# Mutating a nanobody against a GatB/YqeY domain-containing protein

The target was a GatB/YqeY domain-containing protein from Actinomycetota: MPVREDLRHALTDAMRRRDTAVIPPLRSAIAAIDNAEAVTVEAGTEVESPIAGSRGGLGASEAARAELSEPQQIAIVKHEISELASHVERLTRLCRREEADAAKRALTVLGGIVGTASEA

Starting nanobody, numbered sequentially rather than by an antibody scheme: QVQLQESGGGLVQAGGSLRLSCKASGIILSKYLVTWYRQAPGKERELVALIDSRGTTITVDSVKGRFTISRDNVQNTVYLEMNNLKPEDTAVYYCNAFNRSTLKAYWGQGTQVTVSS

Nothing here was measured; all structures and binding effects are computational predictions.

## D52R, T56I and A105S

Together, D52R, T56I and A105S were expected to weaken binding greatly. In the starting design, our first reference, the binder's CDR2 residues D52 and T56 hydrogen-bonded to target S82 and E89, respectively, while A105 in CDR3 grazed target K78. The mutant could not be placed reliably, so no single mutation could be blamed.

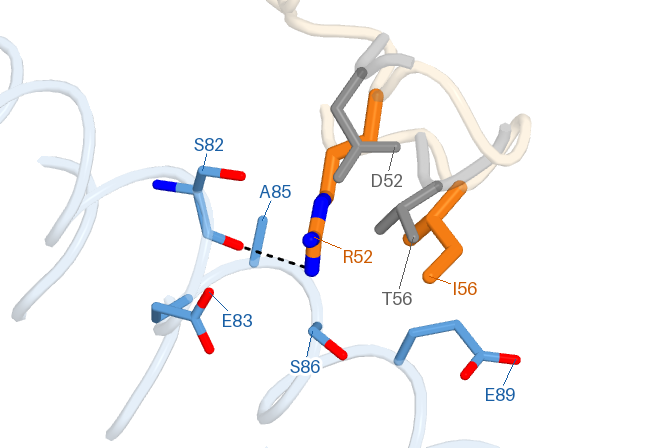
D52R and T56I near target S82, A85 and E89, with old side chains gray, new ones orange and target residues blue. Throughout, dashed lines are the polar contacts of just the one model drawn; the discussion ignores those that don't recur across predictions.

## D52R and A105S

Predicted binding after D52R and A105S was worse than the reference's. The binder's R52 traded the hydrogen bond to target S82 for one to S86 and lay against A85 and S86. Binder S105 hydrogen-bonded to target K78. These plausible contacts did not explain the decline, and the starting design remained the reference.

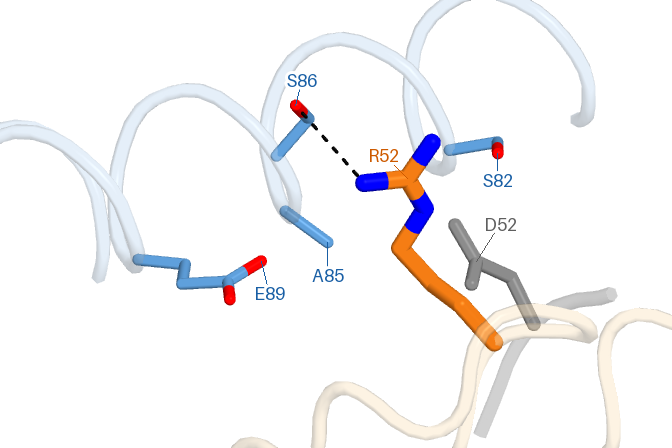
D52R beside target S82, A85 and S86.

## Y32N and N96Q

In the Y32N, N96Q mutant, the modelled association was weaker than in the reference. Binder Y32, in CDR1, had no lasting target contact, whereas N96, in CDR3, hydrogen-bonded to target K78. Glutamine's extra methylene might have misplaced the amide, but there was no dependable model to check.

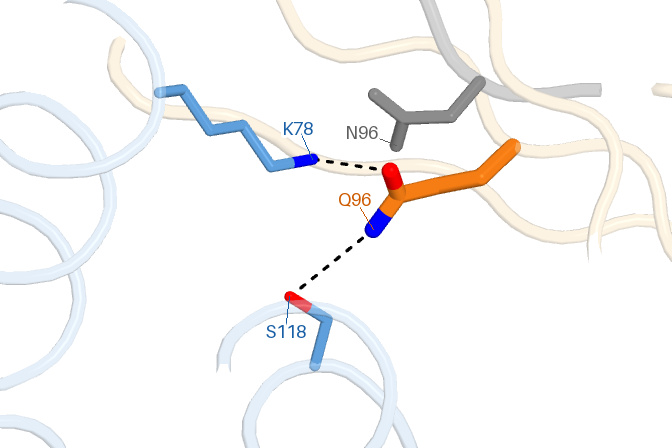
N96Q with target K78 and S118.

## L103N and A105S

With L103N and A105S, the binder was predicted to hold the target more tightly. In CDR3, L103 had made no consistent contact; N103 rested on target A75 and hydrogen-bonded to H79. Binder S105 again hydrogen-bonded to target K78. Small polar groups probably suited these polar partners, although the two contributions could not be separated.

Elsewhere, binder Q39 and the R45 backbone gained hydrogen bonds to target E119, and binder E44 gained one to T116, while binder L50 lost contact with target A85. This mutant became the reference.

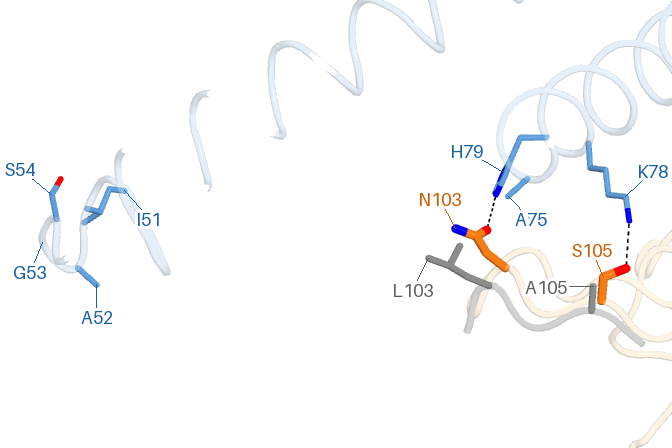
L103N and A105S near target A75, K78 and H79.

## D52R and N96Q

D52R with N96Q was expected to weaken binding severely. In the new reference, binder D52 only brushed target S82 and S86, and binder N96 still hydrogen-bonded to target K78. Both replacements were longer, but without a trustworthy complex their effects could not be traced.

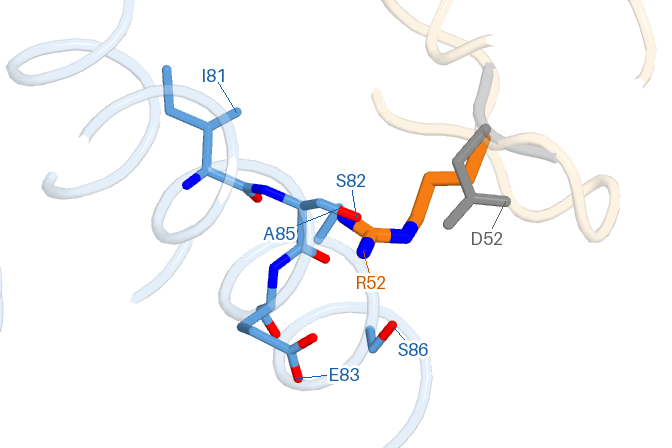
D52R near target S82, A85 and S86, with the mutant laid onto the earlier design's pose.

## D52R, N96Q and S101E

Computed binding after D52R, N96Q and S101E was far worse than the reference's. The added mutation put a negative charge at a CDR3 position with no stable target contact. It did not rescue the other two, and the binder's placement remained uncertain.

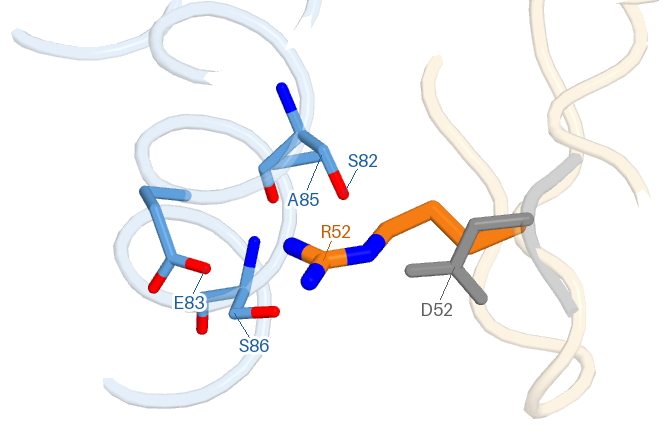
D52R near target S82, E83 and S86, with the mutant overlaid on the earlier design's pose.

## D52R, R54D and N96Q

In the D52R, R54D, N96Q mutant, the predicted interaction was much weaker than in the reference. Binder R54 had hydrogen-bonded to target S86 and to both the side chain and backbone of S82. Moving CDR2's arginine from position 54 to 52 gave no credible complex here, though the mutant lacking R54D had given none either.

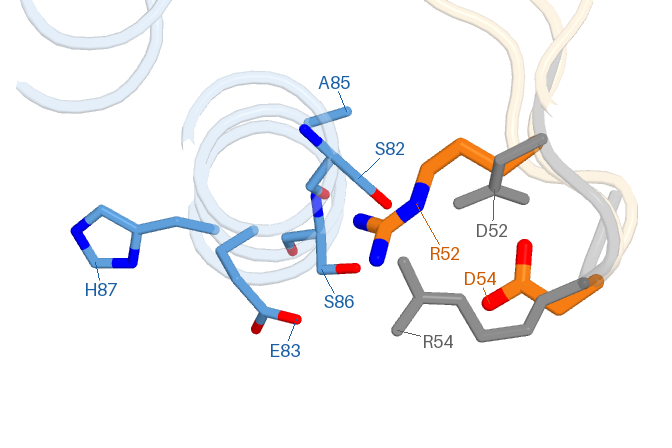
D52R and R54D near target S82, E83 and S86, with the mutant laid onto the earlier design's pose.

## R54A and R100G

With R54A and R100G, the binder appeared in the prediction to bind far less tightly. Besides R54's hydrogen bonds, this removed CDR3's R100, which had packed against and hydrogen-bonded to target H79 and S82 and formed a salt bridge with E83. Neither small replacement kept a lasting contact, and the binder sat differently. The arginines probably helped anchor it on this polar stretch of helix.

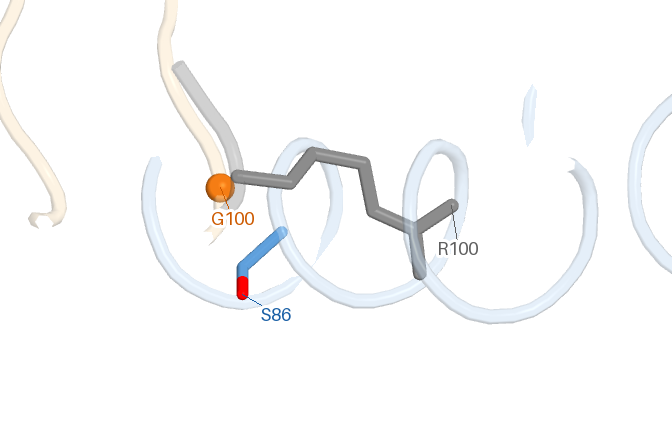
R100G and target S86, with the old binder laid onto the new pose.

## Y32N, D52R and N96Q

The combination of Y32N, D52R and N96Q was expected to improve binding. Where binder D52 had only skimmed the surface, R52 hydrogen-bonded to target S82, its backbone and S86, and packed along A85 and S86. Arginine's reach and many donor groups seemed suited to these serines. Binder Q96 gave up N96's hydrogen bond and hardly met target K78. The binder also lost R54's hydrogen bond to target S86, T56's packing on A85 and R100's backbone hydrogen bond to H79.

D52R and N96Q without Y32N had fared much worse from the same reference, so Y32N made the difference in this background. Yet neither Y32 nor N32 steadily touched the target; an indirect effect on loop shape is only a guess. All three mutations were carried forward.

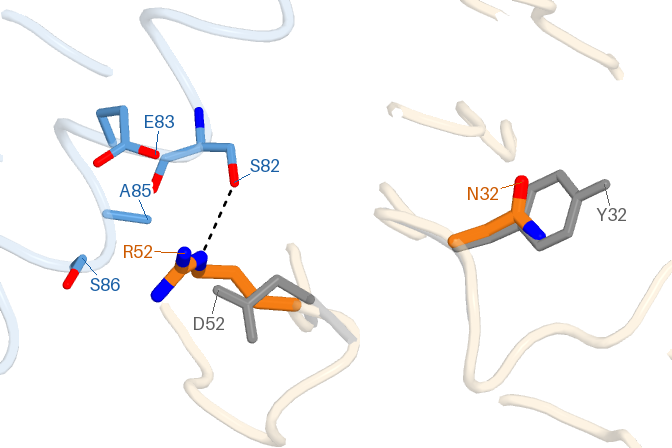
D52R and Y32N with target S82, A85 and S86.

## R54D and T56I

Predicted binding after R54D and T56I was better than the reference's. By now binder R54 had no persistent target contact, and D54 made none either, so the arginine had perhaps become dispensable. Binder I56 surrendered threonine's hydrogen bond to target E89 but packed against both S86 and E89; even a glutamate offers a nonpolar stem.

Binder Y37 gained contact with target V114, while R52 let go of target S86. Both mutations had appeared in poorer mutants, suggesting that context mattered, and neither could claim the gain alone. This became the reference.

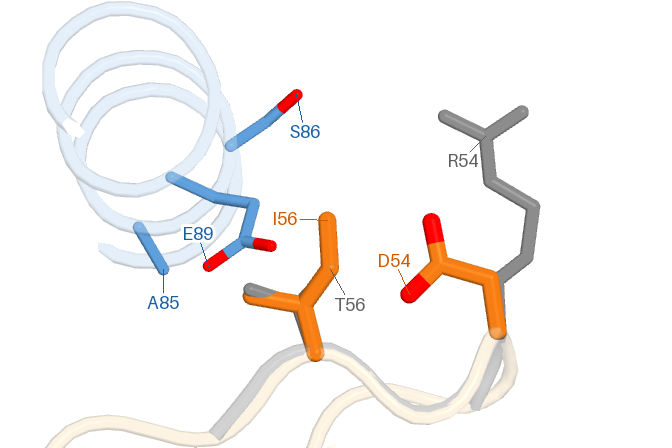
T56I and R54D near target A85, S86 and E89.

## I56F and F98R

In the I56F, F98R mutant, the computed association was far weaker than in the reference, with no reliable placement. Binder I56 had lain against target S86 and E89, and CDR3's F98 against A75, K78 and H79. Arginine beside that lysine may have been repelled, or the larger ring at 56 may have fitted poorly.

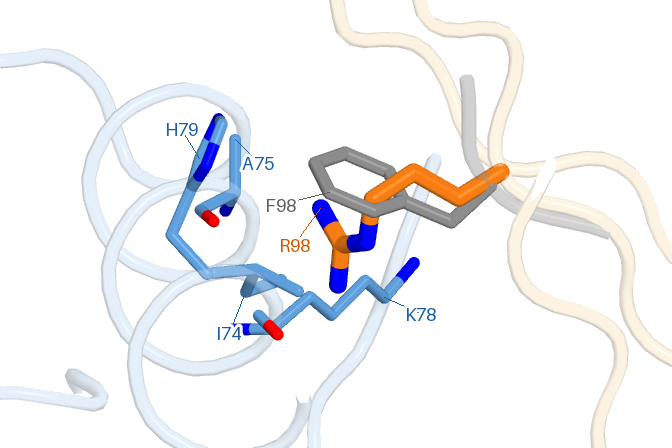
F98R near target A75, K78 and H79, with the mutant overlaid on the earlier design's pose.

## R52S and F98Q

With R52S and F98Q, the binder was predicted to bind much less tightly, and no convincing complex emerged. Serine was probably too short to reproduce binder R52's hydrogen bonds to target S82 and its packing on A85. Glutamine lacked the flat nonpolar face that binder F98 had presented to target A75, K78 and H79. Either loss could have been responsible.

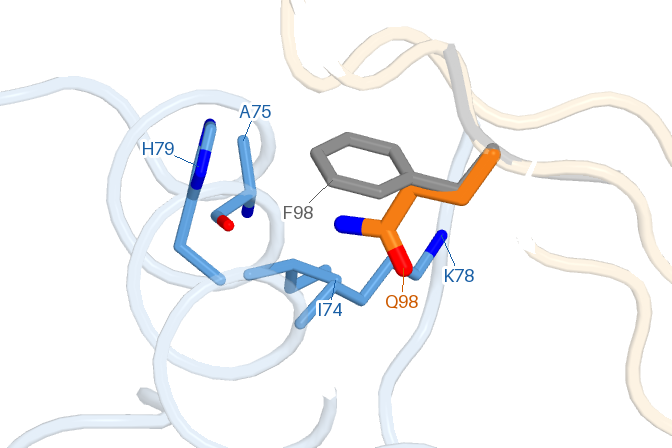
F98Q near target A75, K78 and H79, with the mutant laid onto the earlier design's pose.

## L33I and I56A

L33I with I56A was expected to weaken binding sharply. Binder L33, in CDR1, had only lightly touched target K78 and S82, while I56 had covered S86 and E89. Alanine would offer less packing surface, and isoleucine's branching might disturb CDR1, but the mutant's position was too uncertain to tell.

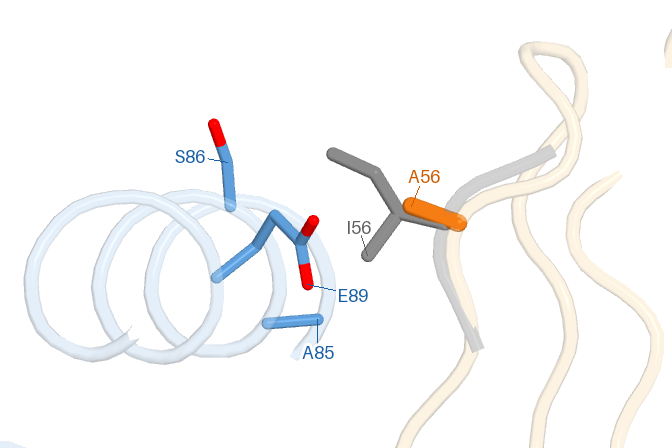
I56A near target S86 and E89, with the mutant overlaid on the earlier design's pose.

## I58F and N103L

Modelled binding after I58F and N103L was worse than the reference's. In CDR2, I58 had fitted against target A85, V88, K104 and L107; F58 kept only K104 and L107, suggesting that a rigid ring matched this patch less well. Binder L103 still touched target A75 but could not hydrogen-bond to H79. The binder also lost the packing of Y37 on target V114, L50 on L107 and R52 on A85.

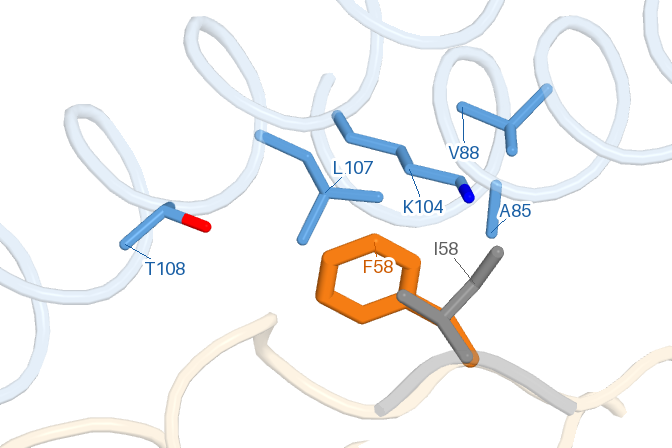
I58F among target A85, V88, K104 and L107.

## R52N, T59Y and Q96Y

In the R52N, T59Y, Q96Y mutant, the predicted interaction was much weaker than in the reference, and the binder had no dependable position. Asparagine shortened the side chain that had reached target S82, and tyrosine added bulk where binder Q96 now rested on target K78. Binder T59 had hydrogen-bonded to target K104 through its backbone, so that substitution need not have broken the contact directly.

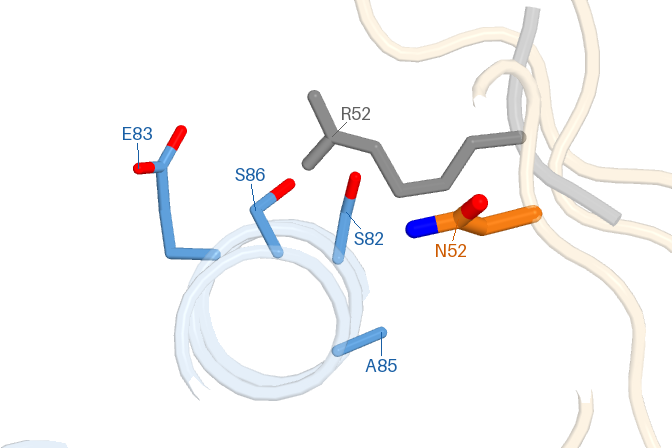
R52N near target S82, E83 and A85.

## F98Y and N103P

With F98Y and N103P, the modelled binder held the target far less tightly. Binder Y98 gained a hydrogen bond to the backbone of target A75 and still packed on A75 and K78, but left H79. Binder P103 kept contact with A75 while losing the H79 hydrogen bond. The binder shifted, losing R100's salt bridge to target E83 and Y37's contact with V114. The new hydrogen bond apparently could not offset this rearrangement.

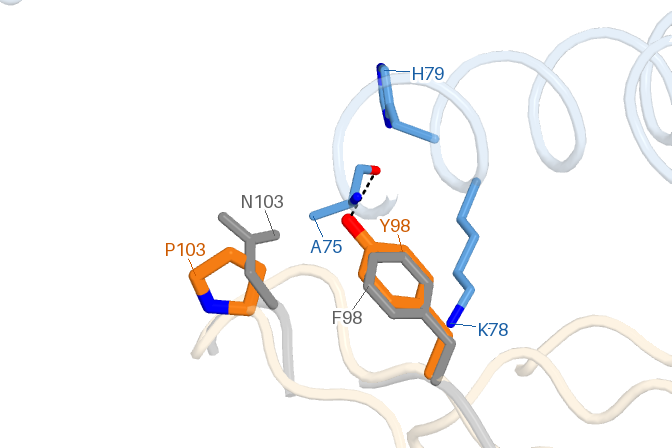
F98Y and N103P beside target A75, K78 and H79.

## R52V, R100N and S105K

R52V, R100N and S105K together were expected to weaken binding greatly. Valine's side chain could not replace binder R52's hydrogen bonds to target S82, nor asparagine R100's salt bridge to target E83. Lysine put a positive charge where binder S105 had hydrogen-bonded to target K78. All were plausible causes, but no reliable complex was available to distinguish them.

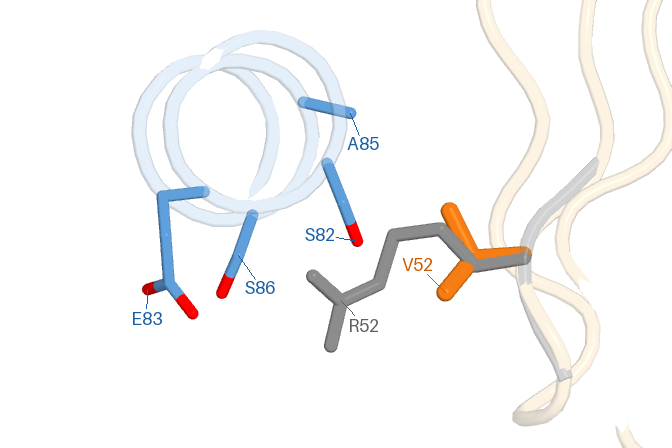
R52V near target S82, E83 and A85, with the mutant laid onto the earlier design's pose.

## L33Y and R52Y

Predicted binding after L33Y and R52Y was far worse than the reference's. Binder L33 had just brushed target K78 and S82, and R52 had hydrogen-bonded to S82. Two bulky rings may have crowded this part of the helix, though the mutant could not be placed well enough to confirm that.

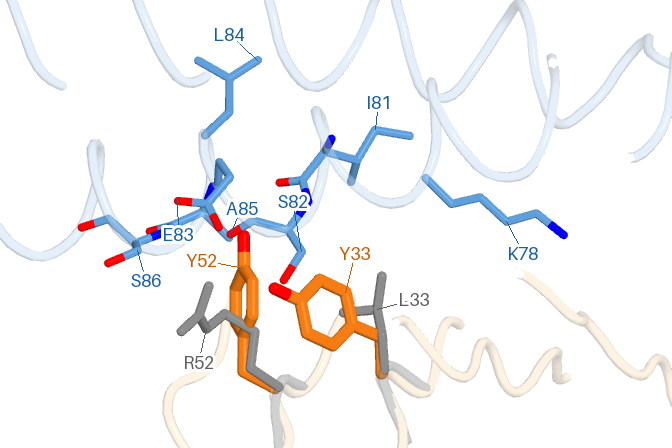
R52Y and L33Y near target K78, S82 and A85, with the mutant overlaid on the earlier design's pose.

## What the target wants from a binder

The best design carried Y32N, D52R, R54D, T56I, N96Q, L103N and A105S. It was predicted to bind far better than the starting nanobody, with a confidently modelled interface.

Final sequence: QVQLQESGGGLVQAGGSLRLSCKASGIILSKNLVTWYRQAPGKERELVALIRSDGITITVDSVKGRFTISRDNVQNTVYLEMNNLKPEDTAVYYCQAFNRSTNKSYWGQGTQVTVSS

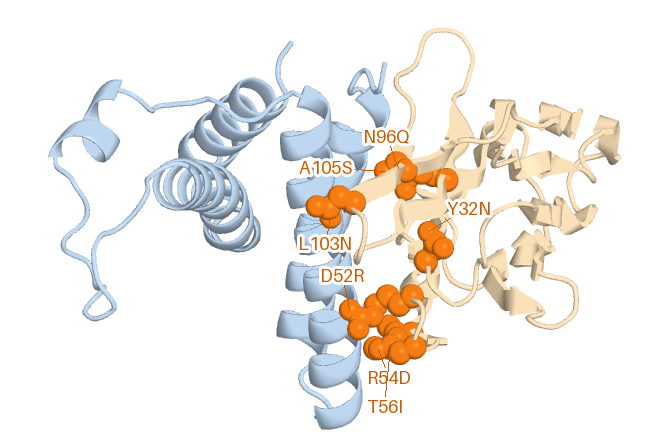
The whole final complex, with the target pale blue, the binder pale orange and side chains that differ from the start as orange spheres.

Along the target helix from A75 to E89, the predictions favored long hydrogen-bond donors flanked by packing groups. Binder R52 engaged target S82, and R100 paired with E83. Binder F98 covered target A75, K78 and H79, with the small polar N103 and S105 hydrogen-bonding to H79 and K78. Q96 and R52 were favored together only when N32 accompanied them.

Farther along, the predictions favored branched aliphatic side chains: binder I56 against target S86 and E89, and I58 against A85, V88, K104 and L107. The unmutated binder residues L50, L47, Y37 and R45 extended the packing across target L107, G111, V114 and G115. Binder D61 paired with target K104, and W107 hydrogen-bonded to E119, while binder K64 remained near the like charges of target R97 and K104.

The predictions disfavored mutants that replaced binder R52, R100, F98 or N103, put rings at 33, 56, 58 or 96, shrank I56, or added positive charge beside target K78. Because these mutations always came in combinations, each warning remains an inference.